Designing a minibinder against RNA 2',3'-cyclic phosphodiesterase

The target is an RNA 2',3'-cyclic phosphodiesterase from Chloroflexota.

Target sequence: MNQIRTFIAVDLPQPVLDTIEKDFFRLQKILSKDLIRWVSIENIHLTLKFLGNTPTTHIDFLKQILLHVADSHAAFDLQIQSIGSFPSLKLPRVIWLGILTSAALTSLQKEVDGAVTKLGYEKEARAFSAHLTLGRVKQNIQSSDLQKIRSALETFQLGKIPLAKVDSLHLYQSDLHANGSLYTKLFSVMLKR

Its binding site spans strands and loops, mixing aromatic and aliphatic side chains with charged, mostly basic ones. The binder has 63 residues, forming two helices joined by a loop.

Starting design: MSFGLSSEERRVLREIYEELKRRFEELWEKVEAEGPERIGNNAESDVLERLAARMEIIEEMLA

Predicted structure:
């Protein structure tokens, strides 16, 4: 059976990515590359729905679902406003930038989540937590390194990041490699004007 | 004032901590293998957060 790994996401405008990159480089200077496997700036995105293993026979249906969802959702802005870690600051595994909840974002994510159930993709039991992944903490780091990461995140001052306009919705293929993910944009659709 | 844990109580808490850590690492490896896009928005993320919180409580008790 031919399957690919897919997810549904929105992109950030290039000027916003350029601004994030400035903070990203500052953070990298504070935290050694020995501690964090950083995401490439071009791979930073907001995932709305992880589909996982996706039969290739679903791709045309997913395109129609995205077209339908996009017809009923206007373009909107994202506000990026915090830095943190998952699952906690004491046990950081992922470093992220937070995104302020908004009705537009929540409505879009909720409809995407519900619409793919027609193809058997389960609704998420967990409430949507909008974030941008910056990096993943490497395996086998010491307790003192975890404290260093926590301290850096607790004191890090984000620069001013402009509002990020979202005007499109994307279906991505994800291919996992030892040194990062390769993303292929399978389909894109413009949100309603 | 001393209301600390006995040596046996500390040993039991360390054993519990190590079991929680093992469960956390096992689940984390499963989630990470599925891809970075999985992290933070799935049911396994709730379990990972709860395991981390329990480990943190034990760390405070043993401190």
């Amino acid at each position: 059976m031919n399957q690919i790994r897919t997810f549904i996401a929105v992109d950030l405008p290039q000027p916003v990515l350029d601004t994030i990159e400035k903070d990203f480089f500052r953070l990298q200077k504070i935290l050694s590359k020995d501690l964090i496997r950083w995401v490439s700036i071009e791979n930073i995105h907001l995932t709305l729905k992880f589909l996982g293993n996706t039969p290739t026979t679903h791709i045309d249906f997913l395109k129609q679902i995205l077209l339908h969802v996009a017809d009923s959702h206007a373009a909107f802005d994202l506000q990026i406003q915090s830095i943190g870690s998952f699952p906690s600051l004491k046990l950081p595994r992922v470093i992220w930038l937070g995104i302020l909840t908004s009705a537009a974002l929540t409505s879009l994510q909720k409809e995407v989540d519900g619409a793919v159930t027609k193809l058997g993709y389960e609704k998420e039991a967990r409430a949507f937590s909008a974030h941008l992944t910056l990096g993943r903490v490497k395996q086998n780091i010491q307790s003192s390194d975890l404290q260093k990461i926590r301290s850096a995140l607790e004191t890090f001052q984000l620069g001013k990041i402009p509002l990020a306009k979202v005007d499109s919705l994307h279906l991505y293929q994800s291919d996992l490699h030892a040194n990062g993910s390769l993303y292929t944009k399978l389909f894109s659709v413009m949100l309603k004007r | 004032m001393s209301f600390g844990l006995s040596s046996e109580e500390r040993r039991v808490l360390r054993e519990i901590y190590e079991e929680l850590k093992r469960r956390f690492e096992e689940l984390w490896e499963k989630v990470e293998a599925e891809g970075p896009e999985r992290i933070g928005n799935n049911a396994e993320s709730d379990v990972l957060e709860r395991l981390a919180a329990r480990m943190e409580i034990i760390e405070e008790m043993l401190a």

All structures and outcomes here come from a structure prediction model, so real binding may differ. Each design makes substitutions in the parent, the best binder so far, and is compared with it.

Problem 1. F24, in the binder's first helix, rests against target P87, L91 and R93. What does F24I do?

Solution. Predicted affinity decreases, and the binder cannot be placed reliably. Isoleucine probably lacks the ring's reach across this patch.

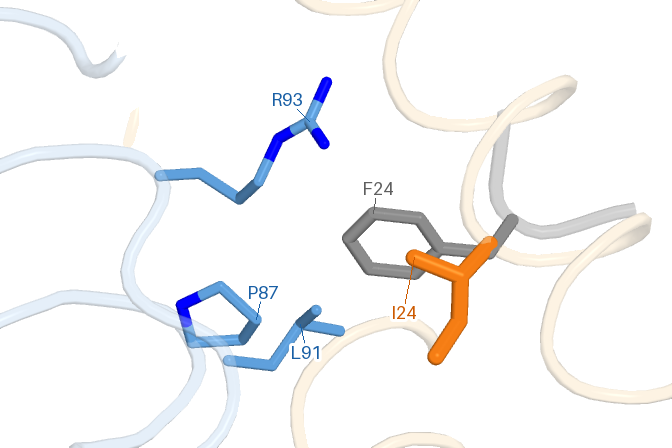
F24I beside target P87, L91 and R93, with the old side chain gray, the new one orange and target residues blue. The close-ups each come from a single predicted structure, whose polar contacts are dashed; some don't hold up in repeat predictions, and the text doesn't count them.

Problem 2. Binder S45, in the second helix, lies against target F86 and R126. How does S45K fare?

Solution. The design ranks worse, with no dependable bound arrangement. A long, positive lysine may crowd this spot and repel R126.

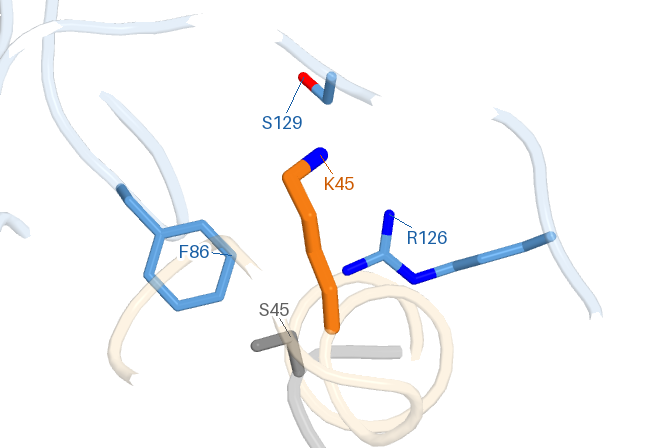
S45K with target F86, R126 and S129.

Problem 3. N42, in the binder's loop, only grazes target E124 and R126. What follows from N42D?

Solution. Predicted affinity is about the same, so the parent stays. Aspartate remains just as peripheral, which may explain the indifference. Elsewhere, the salt bridge to target K90 passes from binder E60 to E59.

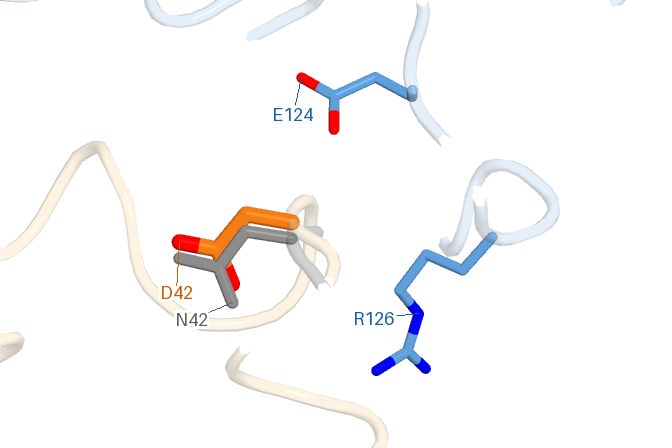
N42D with target E124 and R126.

Problem 4. Binder D46, in the second helix, lies along target R126 and forms a salt bridge with it. What is the effect of D46T?

Solution. Predicted affinity increases, and D46T is carried forward. Threonine hydrogen-bonds to R126 instead. Binder E49 also pairs with that arginine, so a neutral polar partner may be enough here.

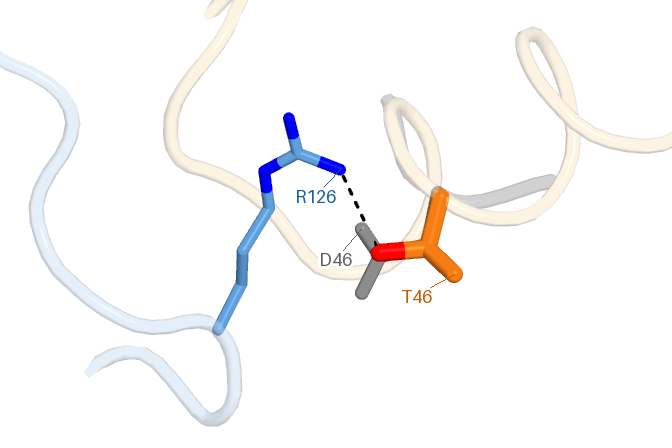
D46T with target R126.

Problem 5. Binder E34, ending the first helix, brushes target R5 and F50. Binder E37, in the loop, contacts target F7 and F50 and hydrogen-bonds to S174 and Y183. What do E34K and E37M do together?

Solution. The design ranks far worse, and its placement is uncertain. Methionine cannot reproduce glutamate's hydrogen bonds, and lysine may repel R5, but the two effects cannot be separated.

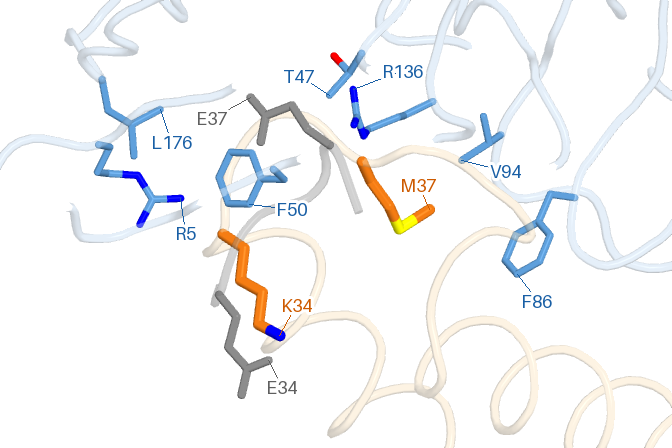
E37M and E34K with target R5, T47, F50, F86, V94, R136 and L176.

Problem 6. Binder loop residue N41 touches target F128 and S129, hydrogen-bonding to the latter's backbone. Binder E49, in the second helix, meets target F86 and P87 and forms a salt bridge with R126. How does N41Y with E49F compare?

Solution. A weaker binder is expected. Y41 turns to target T47 and H131, bonding to the T47 backbone, while F49 keeps the old neighbours without the salt bridge. Binder W28 and I39 trade target F86 for P87 and V94 respectively, and binder R38 loses its salt bridge to target E124. The losses probably outweigh the gains, though either substitution could be responsible.

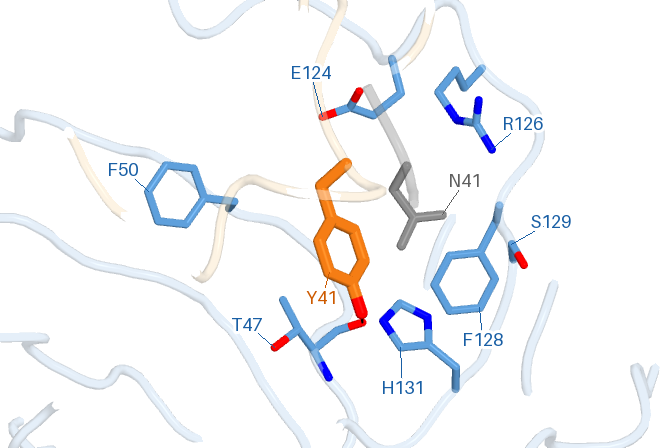
N41Y with target T47, F50, E124, R126, F128, S129 and H131.

Problem 7. In the binder's loop, R38 leans on target F50 and forms a salt bridge with E124. What happens with R38H?

Solution. This design ranks better and becomes the parent. Histidine sits against both F50 and E124 and hydrogen-bonds to the latter, although binder N41 loses touch with target F128. A compact polar ring plausibly suits a spot between an aromatic and an acid.

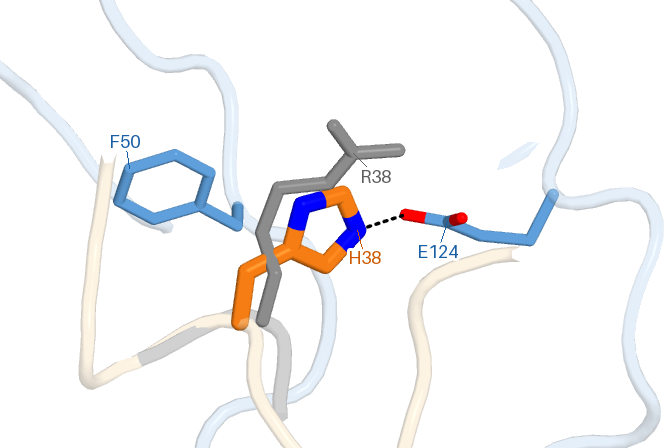
R38H with target F50 and E124.

Problem 8. Binder W28, in the first helix, covers target F86, R93 and V94. Where does W28Y rank?

Solution. It ranks worse. Tyrosine retains only R93, suggesting that the larger ring system is needed to reach the hydrophobic F86 and V94.

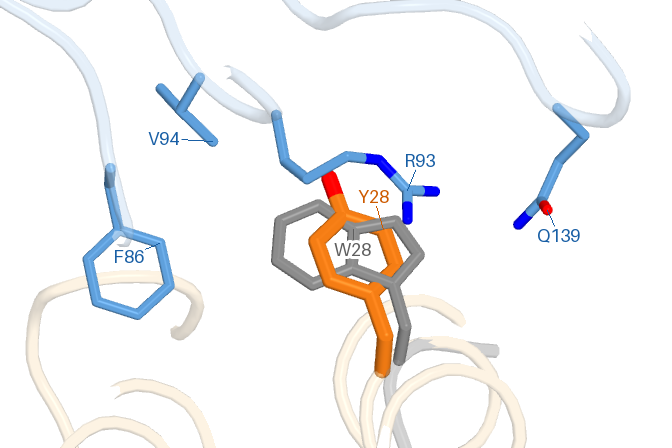
W28Y with target F86, R93, V94 and Q139.

Problem 9. Binder A52, in the second helix, abuts target P87. What does A52Y bring?

Solution. Predicted affinity is much lower. Tyrosine contacts target P87, S88 and L91 and hydrogen-bonds to S88, while binder E32 gains a salt bridge to target R136 and binder I39 reaches target V94. However, binder E49 leaves P87, and binder E56 loses target S88 and K90. The bulky ring seems to displace its neighbours along the helix.

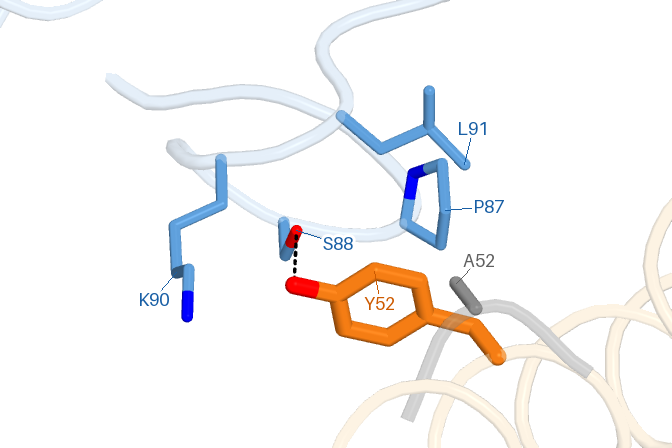
A52Y with target P87, S88, K90 and L91.

Problem 10. Binder E32, in the first helix, has only glancing contact with target R136 and Q139. How does E32A fare?

Solution. Predicted affinity decreases. The alanine backbone hydrogen-bonds to R136, and binder E34 and I39 gain target F50 and V94 respectively. Yet binder W28 loses target F86, and binder P36 loses target R136 and L176, so the cost may be indirect.

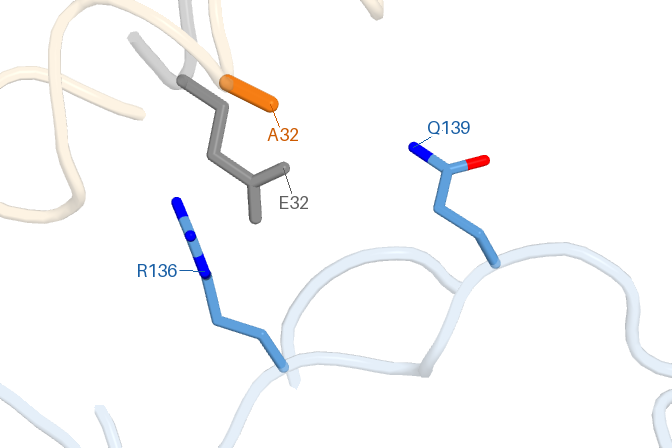
E32A with target R136 and Q139.

Problem 11. Neither R23 in the binder's first helix nor E59 in its second holds a lasting target contact. What comes of R23E with E59S?

Solution. Predicted affinity is higher, and both substitutions join the parent. Neither new residue engages the target steadily, so contacts do not explain the gain. A more negative net charge might suit the basic site, but neither substitution can be credited alone.

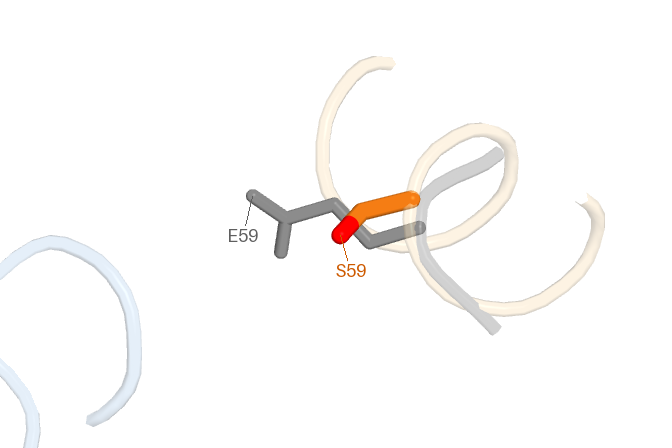
E59S, with no target residue near enough to draw.

Problem 12. Binder loop residue H38 touches target F50 and E124, hydrogen-bonding to E124. What does H38V do?

Solution. The design is expected to be a much weaker binder. Valine keeps F50 but loses E124, while binder I39 picks up target V94. Since arginine and histidine both engage E124, the missing polar link is the likely cause.

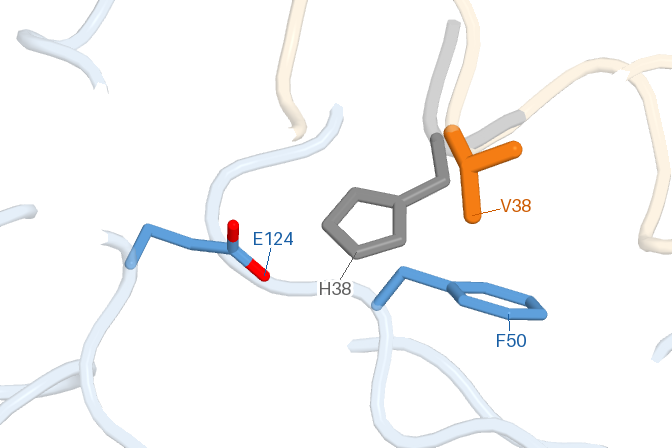
H38V with target F50 and E124.

Problem 13. At the end of the first helix, binder E34 hydrogen-bonds through its backbone to target R5. How does E34F compare?

Solution. The ranking is essentially unchanged, and the parent is retained. The backbone bond persists, phenylalanine adds contact with target F50, and binder E56 reaches target L91. The backbone apparently matters more here than the side chain.

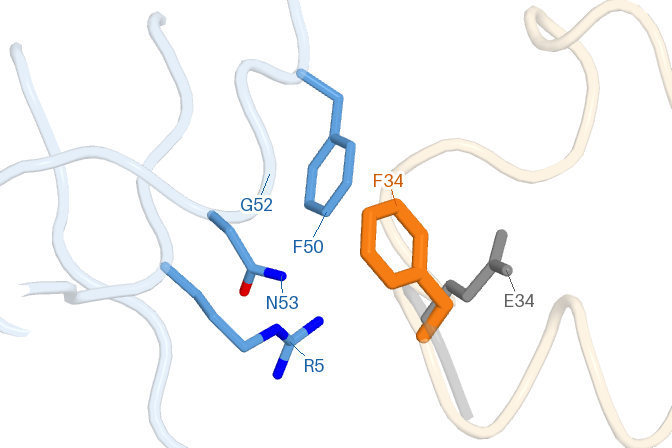
E34F with target R5, F50, G52 and N53.

Problem 14. Binder H38 links the loop to target F50 and E124. Binder E56, in the second helix, hydrogen-bonds to target S88 and lies against K90. What follows from H38Y with E56Y?

Solution. Predicted affinity decreases sharply, and the binder shifts on the target. The tyrosines keep only F50 and K90 respectively. Binder P36 loses target L176, binder N41 no longer rests on target S129, and binder E60 loses its salt bridge to K90. Either ring may be too long to preserve the original hydrogen bond.

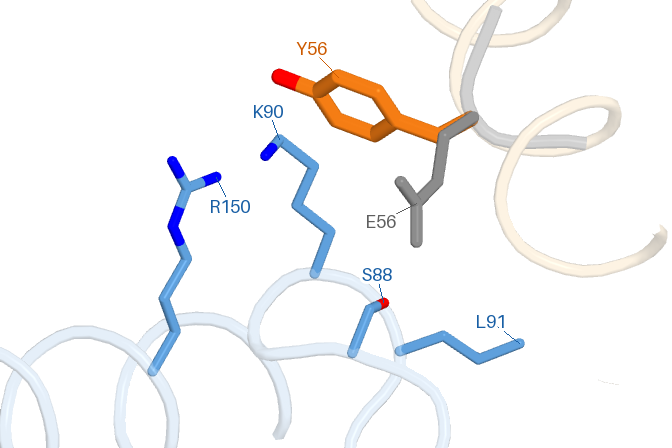
E56Y with target S88, K90, L91 and R150.

Problem 15. Binder loop residue E37 nestles among target F7, F50 and Y183, hydrogen-bonding to S174 and Y183. On the second helix, binder E56 meets target S88 and K90. What is the effect of E37Y with E56S?

Solution. The design ranks far worse, and no reliable complex emerges. Both designs that replace E37 end this way, which suggests its hydrogen bonds anchor the loop, although neither changes it alone.

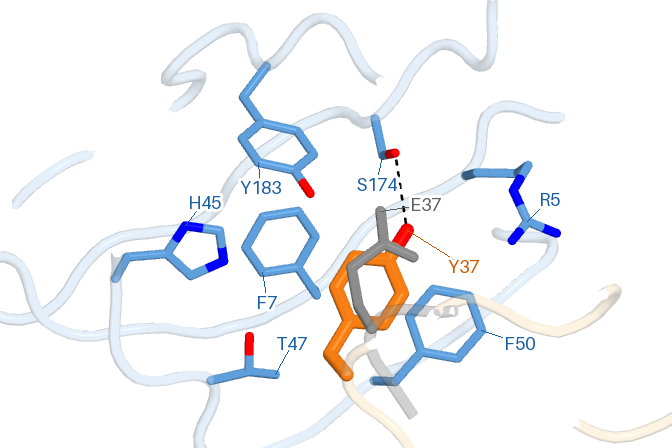
E37Y with target R5, F7, H45, T47, F50, S174 and Y183.

Problem 16. In the binder's loop, P36 rests on target R136 and L176, and H38 on target F50 and E124. How do P36Q and H38I fare together?

Solution. Predicted affinity is far lower. Glutamine keeps only R136 and isoleucine only F50, although binder I39 gains contact with target V94 and a backbone hydrogen bond to target H131. Losing E124, as with H38V, probably contributes; the share due to P36Q is unknown.

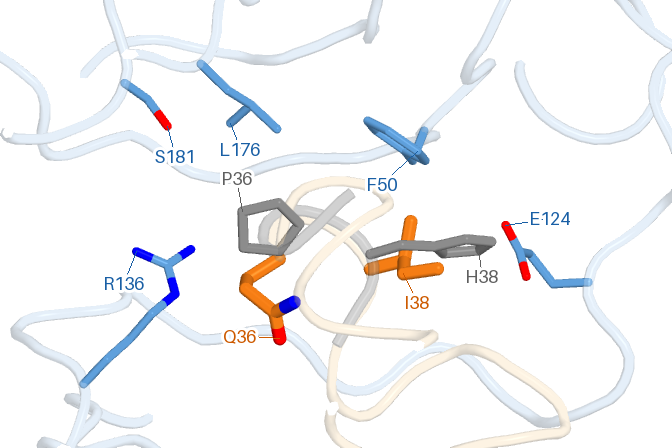
P36Q and H38I with target F50, E124, R136, L176 and S181.

The best design overall is that of Problem 11, carrying R23E, R38H, D46T and E59S. It ranks far better than the start, and its interface is predicted with confidence.

Final design: MSFGLSSEERRVLREIYEELKREFEELWEKVEAEGPEHIGNNAESTVLERLAARMEIISEMLA

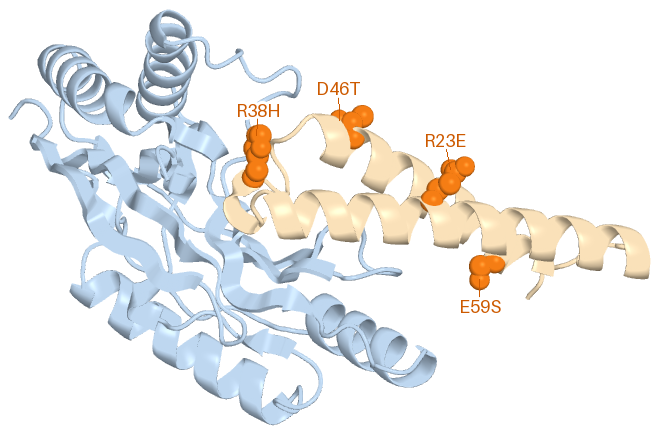
The whole final complex, with the target pale blue, the binder pale orange and side chains that differ from the start as orange spheres.

The predictions favor large aromatics on the binder's first helix, F24 and W28, covering the target surface from F86 to V94. In the loop they favor histidine at 38, serving both target F50 and E124. Paired substitutions also support, less directly, keeping binder P36, N41 and especially E37, with its bonds to target S174 and Y183. On the second helix they favor small residues at 45 and 52, threonine at 46 facing target R126, and probably glutamates at 49 and 56.

By the same predictions, it is best to avoid shrinking the aromatics, adding bulk at binder positions 45 or 52, dropping the polar link to target E124, or trimming binder E32 to alanine. Extra contacts alone do not ensure higher predicted affinity, particularly when they come at the expense of existing ones.